The target is a HIT family protein from Bacillales, and the starting design is a 75-residue minibinder.

Target sequence: MRTITLANGETVEVECLSCALVNGLIEPEGGVVMVTEHFHAHQDVAYPIPGLIILASKRHLKSLDELTEEERIDYITVLAEIRKAQRNVLGIESVYYFYNEDTTHHFHTWMVPR

Starting design: SPPPPLPDPDDPEEVRQYVREFAVMLLEILASDLPPRMIRIALAMVHHDAAEYDVSLAEVEEIVDEAIEEVKARQ

A model of the two together, with the target as the first chain:
């Protein structure tokens, strides 16, 4: 059980933050950016920053190699669509893609506007 | 530099040190000159990704401030 602080200062206790977001138990102030068959893209619940995107798997899994082939295809496709939107809507010319498994209990990738 | 070792999650000092080193790494990767926008981004990333270790938002903010000073000192 984790205590999460939202942008409005309220706290919520969840087992997994990403699962709670995917299932609609938490509504991020910055909103849900995109949802595909296997993925959910949203802003951070505490610090919604334009163009800073968290792309999380709908299924609770921890590492890249746990994705099925269908999930991997969806993953790269939705990354490209989000990247296009960052350019076209927000004028973002450069994006860092940050992924790590040390601090991850649920598969997600950051798309960081430079 | 090598990645920090994973901390004992029941040892608050090890957790705090790990989260601090994680924040330093993020700031070095993401921002060479530490503009305010990149600092806010690093804060969001540390808060979200350190959630496995149950570190409060207030503590994350302190840790990020320390990491910023360390990164400045390295430059």
């Amino acid at each position: 059980m984790r205590t999460i602080t939202l942008a409005n200062g309220e706290t919520v206790e969840v087992e997994c933050l990403s699962c709670a977001l995917v299932n609609g138990l938490i509504e991020p102030e910055g909103g849900v950016v995109m949802v595909t068959e296997h993925f959910h893209a949203h802003q951070d619940v505490a610090y919604p920053i334009p163009g800073l995107i968290i792309l999380a798997s709908k299924r609770h899994l921890k590492s890249l190699d746990e994705l099925t082939e269908e999930e991997r295809i969806d993953y790269i496709t939705v990354l490209a669509e989000i990247r296009k939107a960052q350019r076209n809507v927000l004028g973002i010319e450069s994006v860092y893609y940050f992924y790590n498994e040390d601090t991850t209990h649920h598969f997600h990738t950051w798309m960081v506007p430079r | 530099s090598p990645p920090p070792p994973l901390p004992d999650p029941d040892d608050p000092e090890e957790v705090r040190q790990y989260v601090r080193e994680f924040a330093v790494m993020l700031l070095e990767i993401l921002a060479s000159d530490l503009p305010p926008r990149m600092i806010r981004i690093a804060l969001a990333m540390v808060h979200h990704d350190a959630a496995e270790y149950d570190v409060s938002l207030a503590e994350v903010e302190e840790i990020v401030d320390e990491a910023i000073e360390e990164v400045k000192a390295r430059q």

Both the structures and the binding effects described here are computed, not measured; however plausible, they remain predictions.

The first round pairs L30V, on the binder's helix 1, with I41K, on its helix 2. Owing to these two edits, the complex is predicted to weaken, so the current lead remains the starting design. Leu30 packs against the target's Tyr96, while Ile41 sits among the target's Ile49, Leu52, Val112 and Pro113. Neither new side chain is placed reliably. A likely reason is that lysine brings a charge into a nonpolar pocket, though the valine may share the blame.

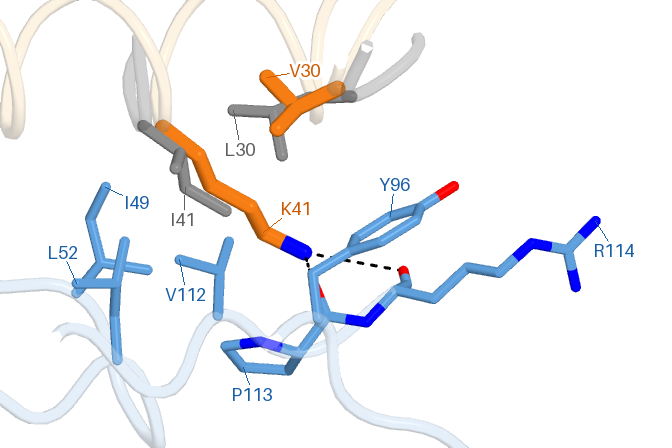
L30V and I41K, with the old side chains in gray, the new ones in orange, and target residues including Tyr96, Ile49, Leu52, Val112 and Pro113 in blue. The close-ups each come from a single predicted structure, whose polar contacts are dashed; only those that persist from model to model count as bonds in the text.

The next round keeps Leu30 and combines R37G with I41H, both on helix 2. The model suggests that the pair leaves affinity for the target lower than before, and the lead stands. Arg37 uses its side chain to hydrogen-bond to the backbone of the target's Pro113 and Arg114. Glycine has no side chain with which to do this, which probably costs something. Histidine is also more polar than the isoleucine it replaces, and the two effects can't be separated.

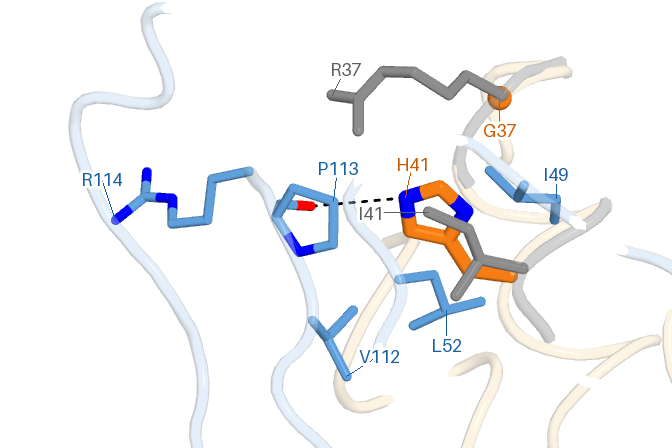
R37G and I41H, beside the target's Ile49, Leu52, Val112, Pro113 and Arg114.

Now L30E is joined by I41A. Per the run, this combination appears to compromise binding, and the current lead is unchanged. Glutamate puts a negative charge where leucine packed on the target's Tyr96, and alanine is too small to fill the space isoleucine occupied. Either could plausibly explain the loss, but neither new residue has a dependable modelled position.

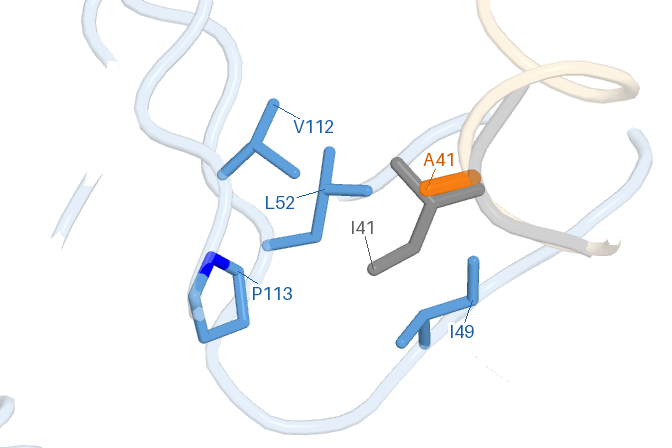
I41A, near the target's Ile49, Leu52, Val112 and Pro113.

A single edit follows on helix 2: D49N. For the binder carrying it, the association with the target is predicted to be on par with the current lead, so the edit is not carried forward. Asp49 hydrogen-bonds to the target's Asn100, His108 and Trp110 and packs on its Thr103. Asn49 keeps only slight contact with Asn100 and Thr103. The visible losses would suggest a penalty, so the contacts don't explain the level result.

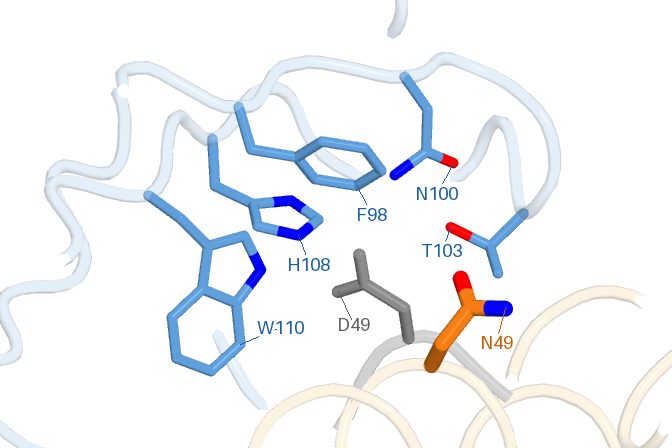
D49N, with the target's Asn100, Thr103, His108 and Trp110 nearby.

Two neighbors on helix 2 change together in L43Q and A44P. Owing to this pair, the complex is expected to weaken, and the lead stays put. Leu43 and Ala44 both pack on the target's Tyr47, and Ala44 also touches its Asp44. Proline fits poorly within a helix, so A44P may disturb the binder's own backbone; swapping leucine for polar glutamine may add to the harm.

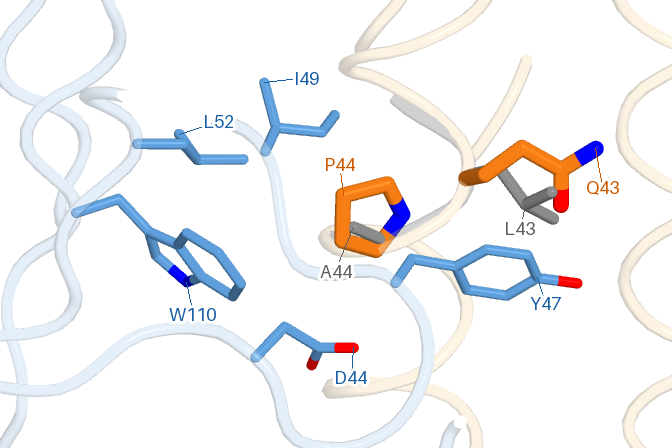
L43Q and A44P, facing the target's Asp44 and Tyr47.

On helix 3 comes L57K. The model suggests that this edit leaves affinity for the target higher than before, and it becomes part of the current lead. Leu57 packs on the target's Thr5 and Tyr47, and Lys57 touches the same two residues. A probable reason is that lysine's long chain preserves the packing while its charged end suits a partly polar, water-exposed setting better than leucine does.

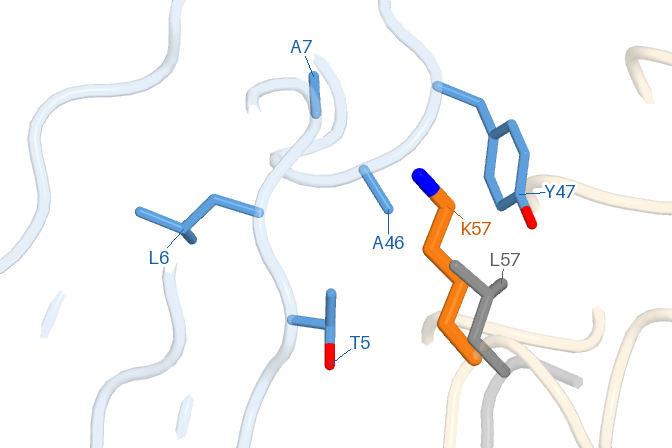
L57K, against the target's Thr5 and Tyr47.

With Lys57 in place, the next round tests L6N, in the loop before helix 1, together with K57P. Per the run, the pair appears to compromise binding severely, and the lead keeps both original residues. Leu6 packs on the target's Asp102, while Lys57 holds Thr5 and Tyr47. Proline is shorter than lysine, uncharged and ill-suited to a helix, which may be part of the trouble, but this round alone can't divide the loss.

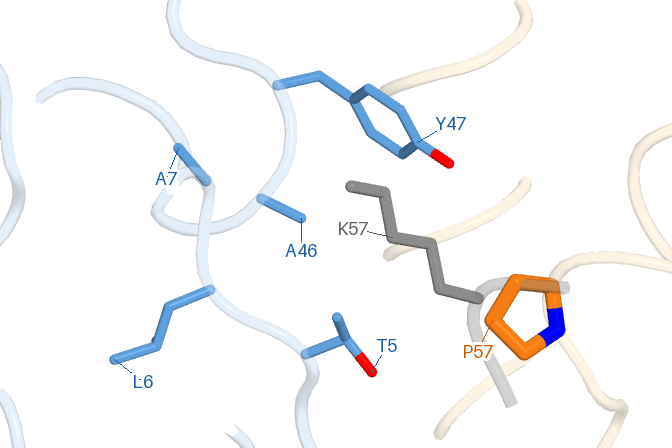
K57P, near the target's Thr5, Ala46 and Tyr47.

L6N is then tried alone. For the binder carrying it, the association with the target is predicted to be disfavored relative to the current lead, which is retained. Asn6 still packs on the target's Asp102, so the contact survives in name. Asparagine is smaller and more polar than leucine and probably buries less nonpolar surface. Because this loss is milder than the pair's, K57P likely did harm of its own.

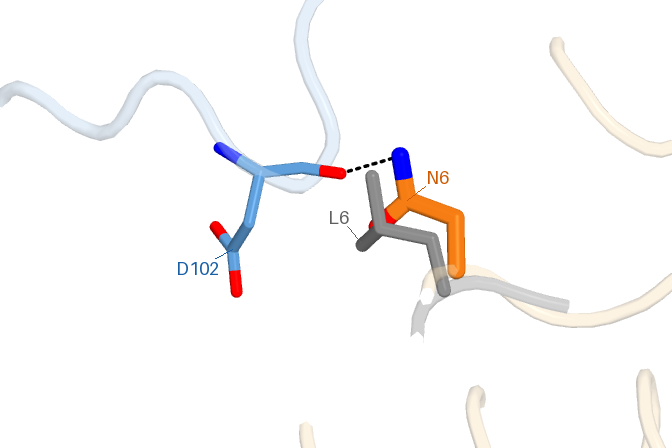
L6N, beside the target's Asp102.

D49N returns, now with K57Y. Owing to these edits, the complex is predicted to weaken, and neither is kept. Tyr57 still packs on the target's Thr5 and Tyr47, and Asn49 on its Thr103, but Asp49's hydrogen bonds to Asn100, Thr103 and His108 are gone. As D49N was neutral in the earlier lead, suspicion falls on the tyrosine, which lacks lysine's charge, though the background has since changed.

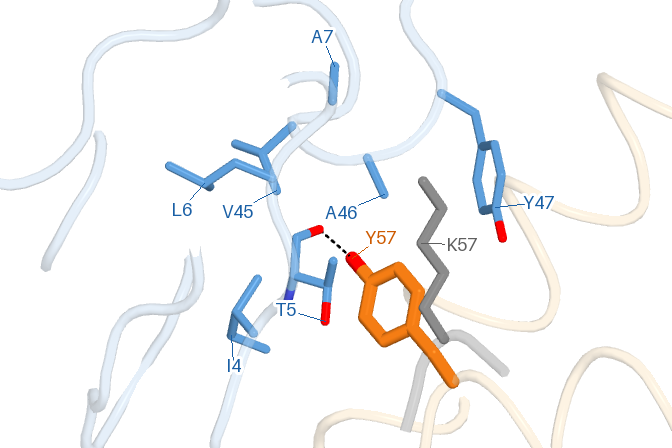
K57Y, near the target's Thr5 and Tyr47.

Attention shifts to two loop positions, with P3M and D54G. The model suggests that the pair leaves affinity for the target higher than before, and both edits join the current lead. Residue 3 has no lasting contact with the target before or after. Asp54 only brushes the target's Met1, Arg2 and Thr3, and Gly54 only Arg2. The contacts don't explain the gain, nor show which edit supplies it.

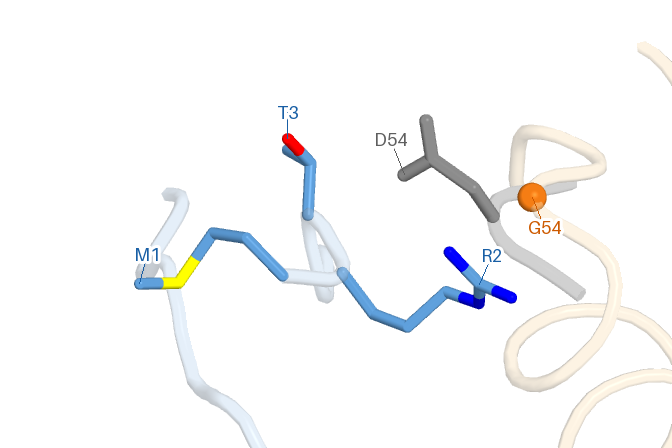
D54G, near the target's Met1, Arg2 and Thr3.

Helix 2 is edited again, with A44V and H47M. Per the run, this pair appears to compromise binding badly, and the lead is unchanged. Ala44 packs on the target's Tyr47, and His47 on its Ala46 and Tyr47. Both replacements are poorly resolved in the model. Valine is bulkier than alanine and may crowd a tight spot, but the methionine could be just as responsible.

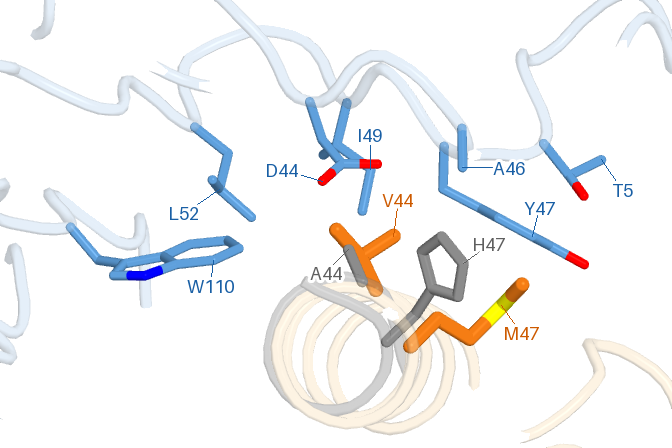
A44V and H47M, near the target's Ala46 and Tyr47.

On helix 1, F22Y adds a single hydroxyl group. For the binder carrying it, the association with the target is predicted to be on par with the current lead, which therefore stays as it is. Tyr22 keeps the packing on the target's Phe98 and gains a hydrogen bond to its Asn100. Meanwhile Asp49 loses its own bond to Asn100, and Tyr18 and Tyr53 lose contacts with Asp102. Gains and losses plausibly cancel.

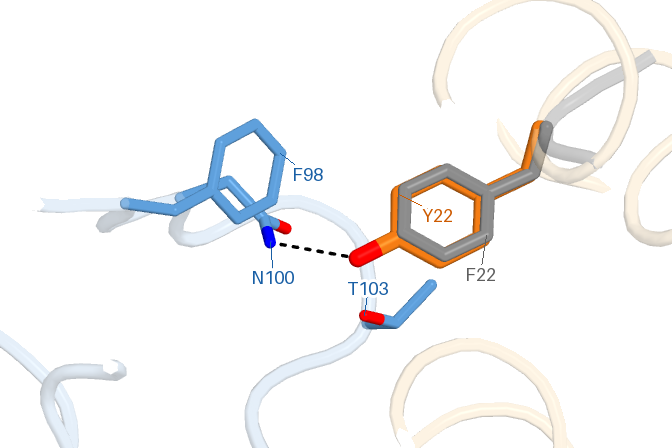
F22Y, with the target's Phe98, Asn100 and Thr103.

Positions 49 and 57 change together once more, as D49T and K57R. Owing to this pair, the complex is predicted to weaken greatly, and the lead keeps Asp49 and Lys57. Arg57 retains the packing on the target's Thr5 and Tyr47 and adds hydrogen bonds to Tyr47 and the backbone of Leu6. Thr49, short and uncharged, gives up the bond to Asn100 and barely meets Asp102. That points toward position 49, without proving it.

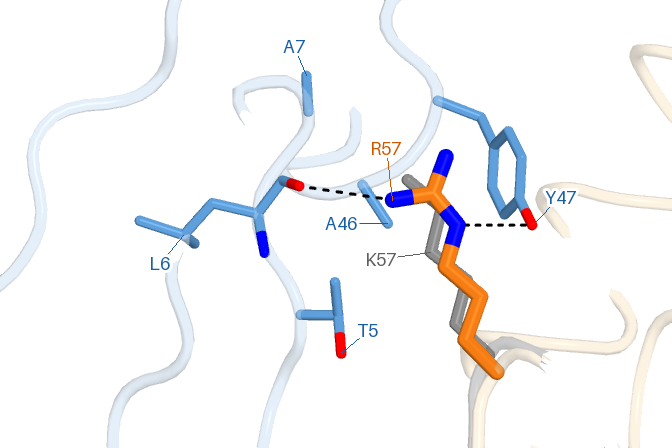
K57R, near the target's Thr5, Leu6 and Tyr47.

The loop position 6 now receives a larger residue, L6F. The model suggests that this edit leaves affinity for the target lower than before, so Leu6 stays. Phe6 still packs on the target's Asp102, but elsewhere Asp49 loses its hydrogen bond to Asn100. The ring is bulkier and stiffer than leucine and may sit less comfortably here.

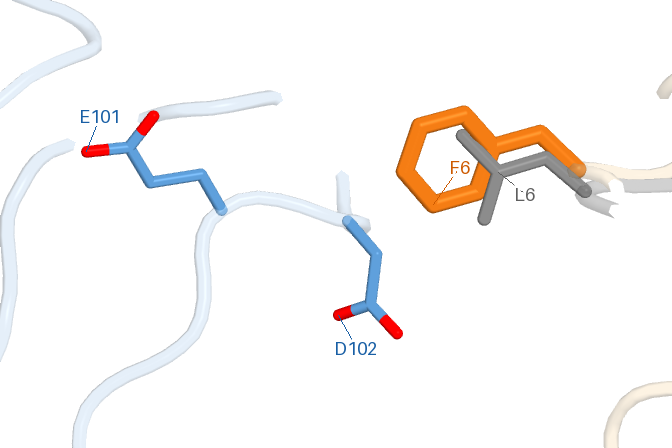
L6F, beside the target's Glu101 and Asp102.

L6F is next combined with E52K, on helix 2. Per the run, the two together appear to compromise binding severely, and neither is adopted. Residue 52 keeps its backbone hydrogen bond to the target's Arg2, and Lys52 packs on Thr103 and His105. The result is worse than for L6F alone, so E52K probably adds harm, perhaps because it sets a positive charge near that arginine.

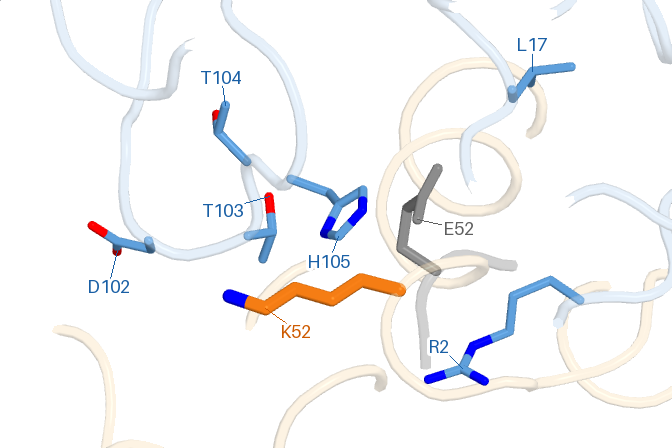
E52K, near the target's Arg2, Thr103, Thr104 and His105.

Position 37 is revisited with R37Y alone. For the binder carrying it, the association with the target is predicted to be disfavored relative to the current lead, which keeps its arginine. The side-chain hydrogen bonds to the backbone of the target's Pro113 and Arg114 disappear, leaving only a light touch on Arg114. Tyrosine is aromatic but uncharged, and seemingly no substitute for arginine's polar reach.

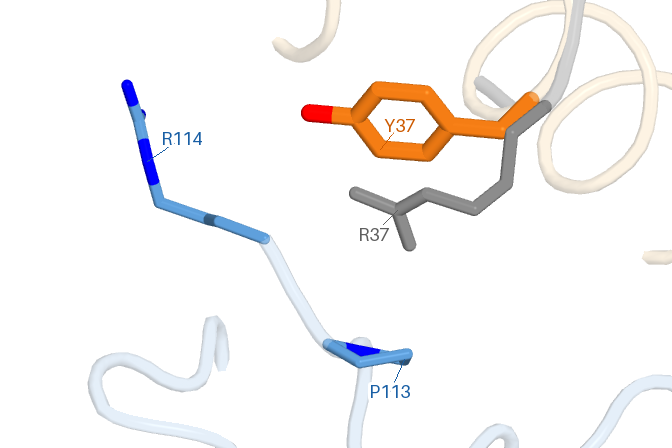
R37Y, beside the target's Pro113 and Arg114.

One residue further along helix 2 is M38E. Owing to this edit, the complex is expected to weaken, and Met38 remains. The methionine only grazes the target's Val112 and Pro113, and Glu38 has no stable contact at all. Arg37 also loses its bond to the backbone of Arg114, despite new packing by Ile29 and Arg40 elsewhere. A negative charge beside nonpolar residues is the likely problem.

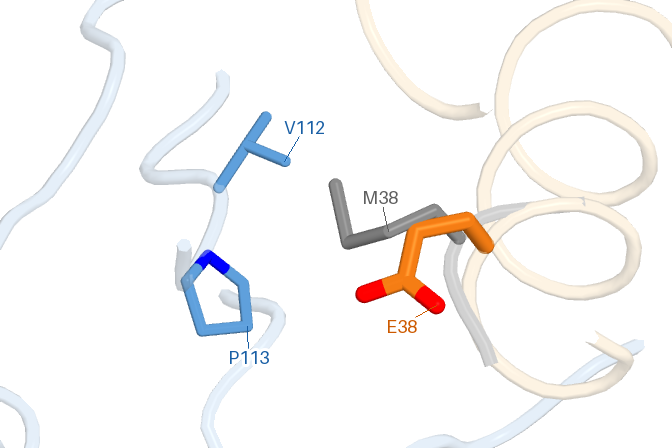
M38E, near the target's Val112 and Pro113.

Positions 30 and 41 are paired again, as L30A and I41T. The model suggests that these edits leave affinity for the target much lower than before, and the lead holds. Both replacements are smaller than the originals, so they probably cover less of Tyr96 and of the pocket formed by the target's Ile49, Leu52, Val112 and Pro113. The shares of the two can't be told apart.

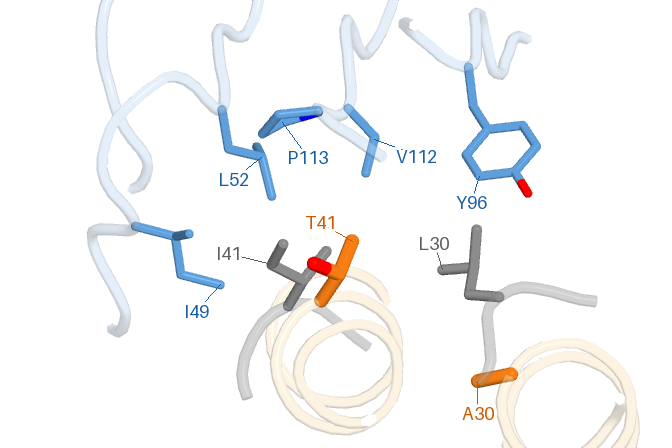
L30A and I41T, near the target's Ile49, Leu52, Tyr96, Val112 and Pro113.

P35D, in the loop between helices 1 and 2, is joined by R74Q, near the end of helix 3. Per the run, the pair appears to boost binding, and both edits enter the current lead. Neither position has a steady contact with the target before or after, so the interface offers no explanation, and the credit can't be assigned to either one.

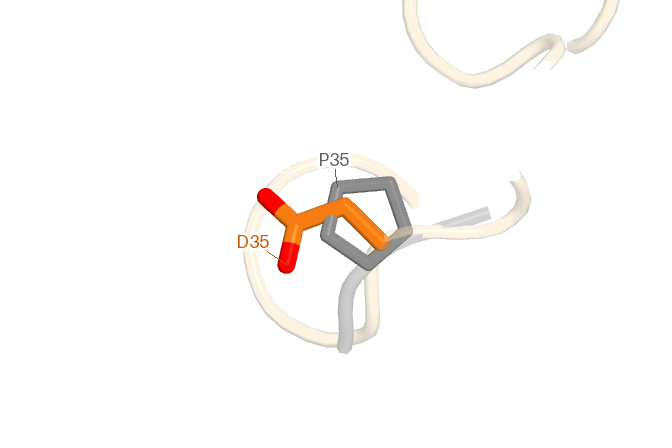
P35D, which has no target residue close enough to be drawn.

The best design overall therefore carries P3M, P35D, D54G, L57K and R74Q, and is predicted to bind far better than the starting design.

Best design: SPMPPLPDPDDPEEVRQYVREFAVMLLEILASDLDPRMIRIALAMVHHDAAEYGVSKAEVEEIVDEAIEEVKAQQ

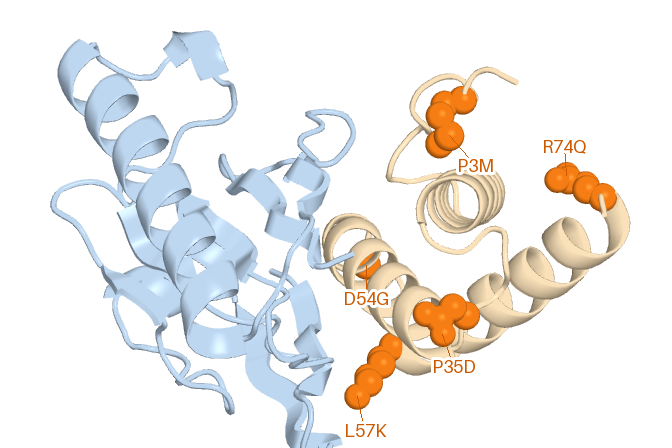
The whole complex, with the target in pale blue, the binder in pale orange, and the side chains that differ from the start as orange spheres.

Taken together, the predictions favor a binder that meets this target with a nonpolar core and a few well-placed polar groups around it. Leu30 against the target's Tyr96, and Ile41 in the pocket of Ile49, Leu52 and Pro113, seem to need sizable nonpolar side chains; polar, charged or smaller replacements all coincide with losses, though the two positions always change together. At position 22 an aromatic ring over Phe98 suffices, with or without a hydroxyl. Position 6 favors leucine over both asparagine and phenylalanine.

Arginine is favored at position 37, where its side chain holds the backbone of Pro113 and Arg114, and a negative charge is best avoided next door at 38. Lysine is preferred to leucine at 57, beside Thr5 and Tyr47; proline, tyrosine and arginine fare poorly there, but only in company with other edits. Asp49 tolerates asparagine in one background, while threonine is doubtful. Keeping Glu52 near Arg2 looks prudent, as does keeping Ala44 small and free of proline, though those edits too were never tested alone. Finally, edits with little or no contact with the target accompany two of the predicted gains, so positions outside the interface deserve testing, preferably one at a time.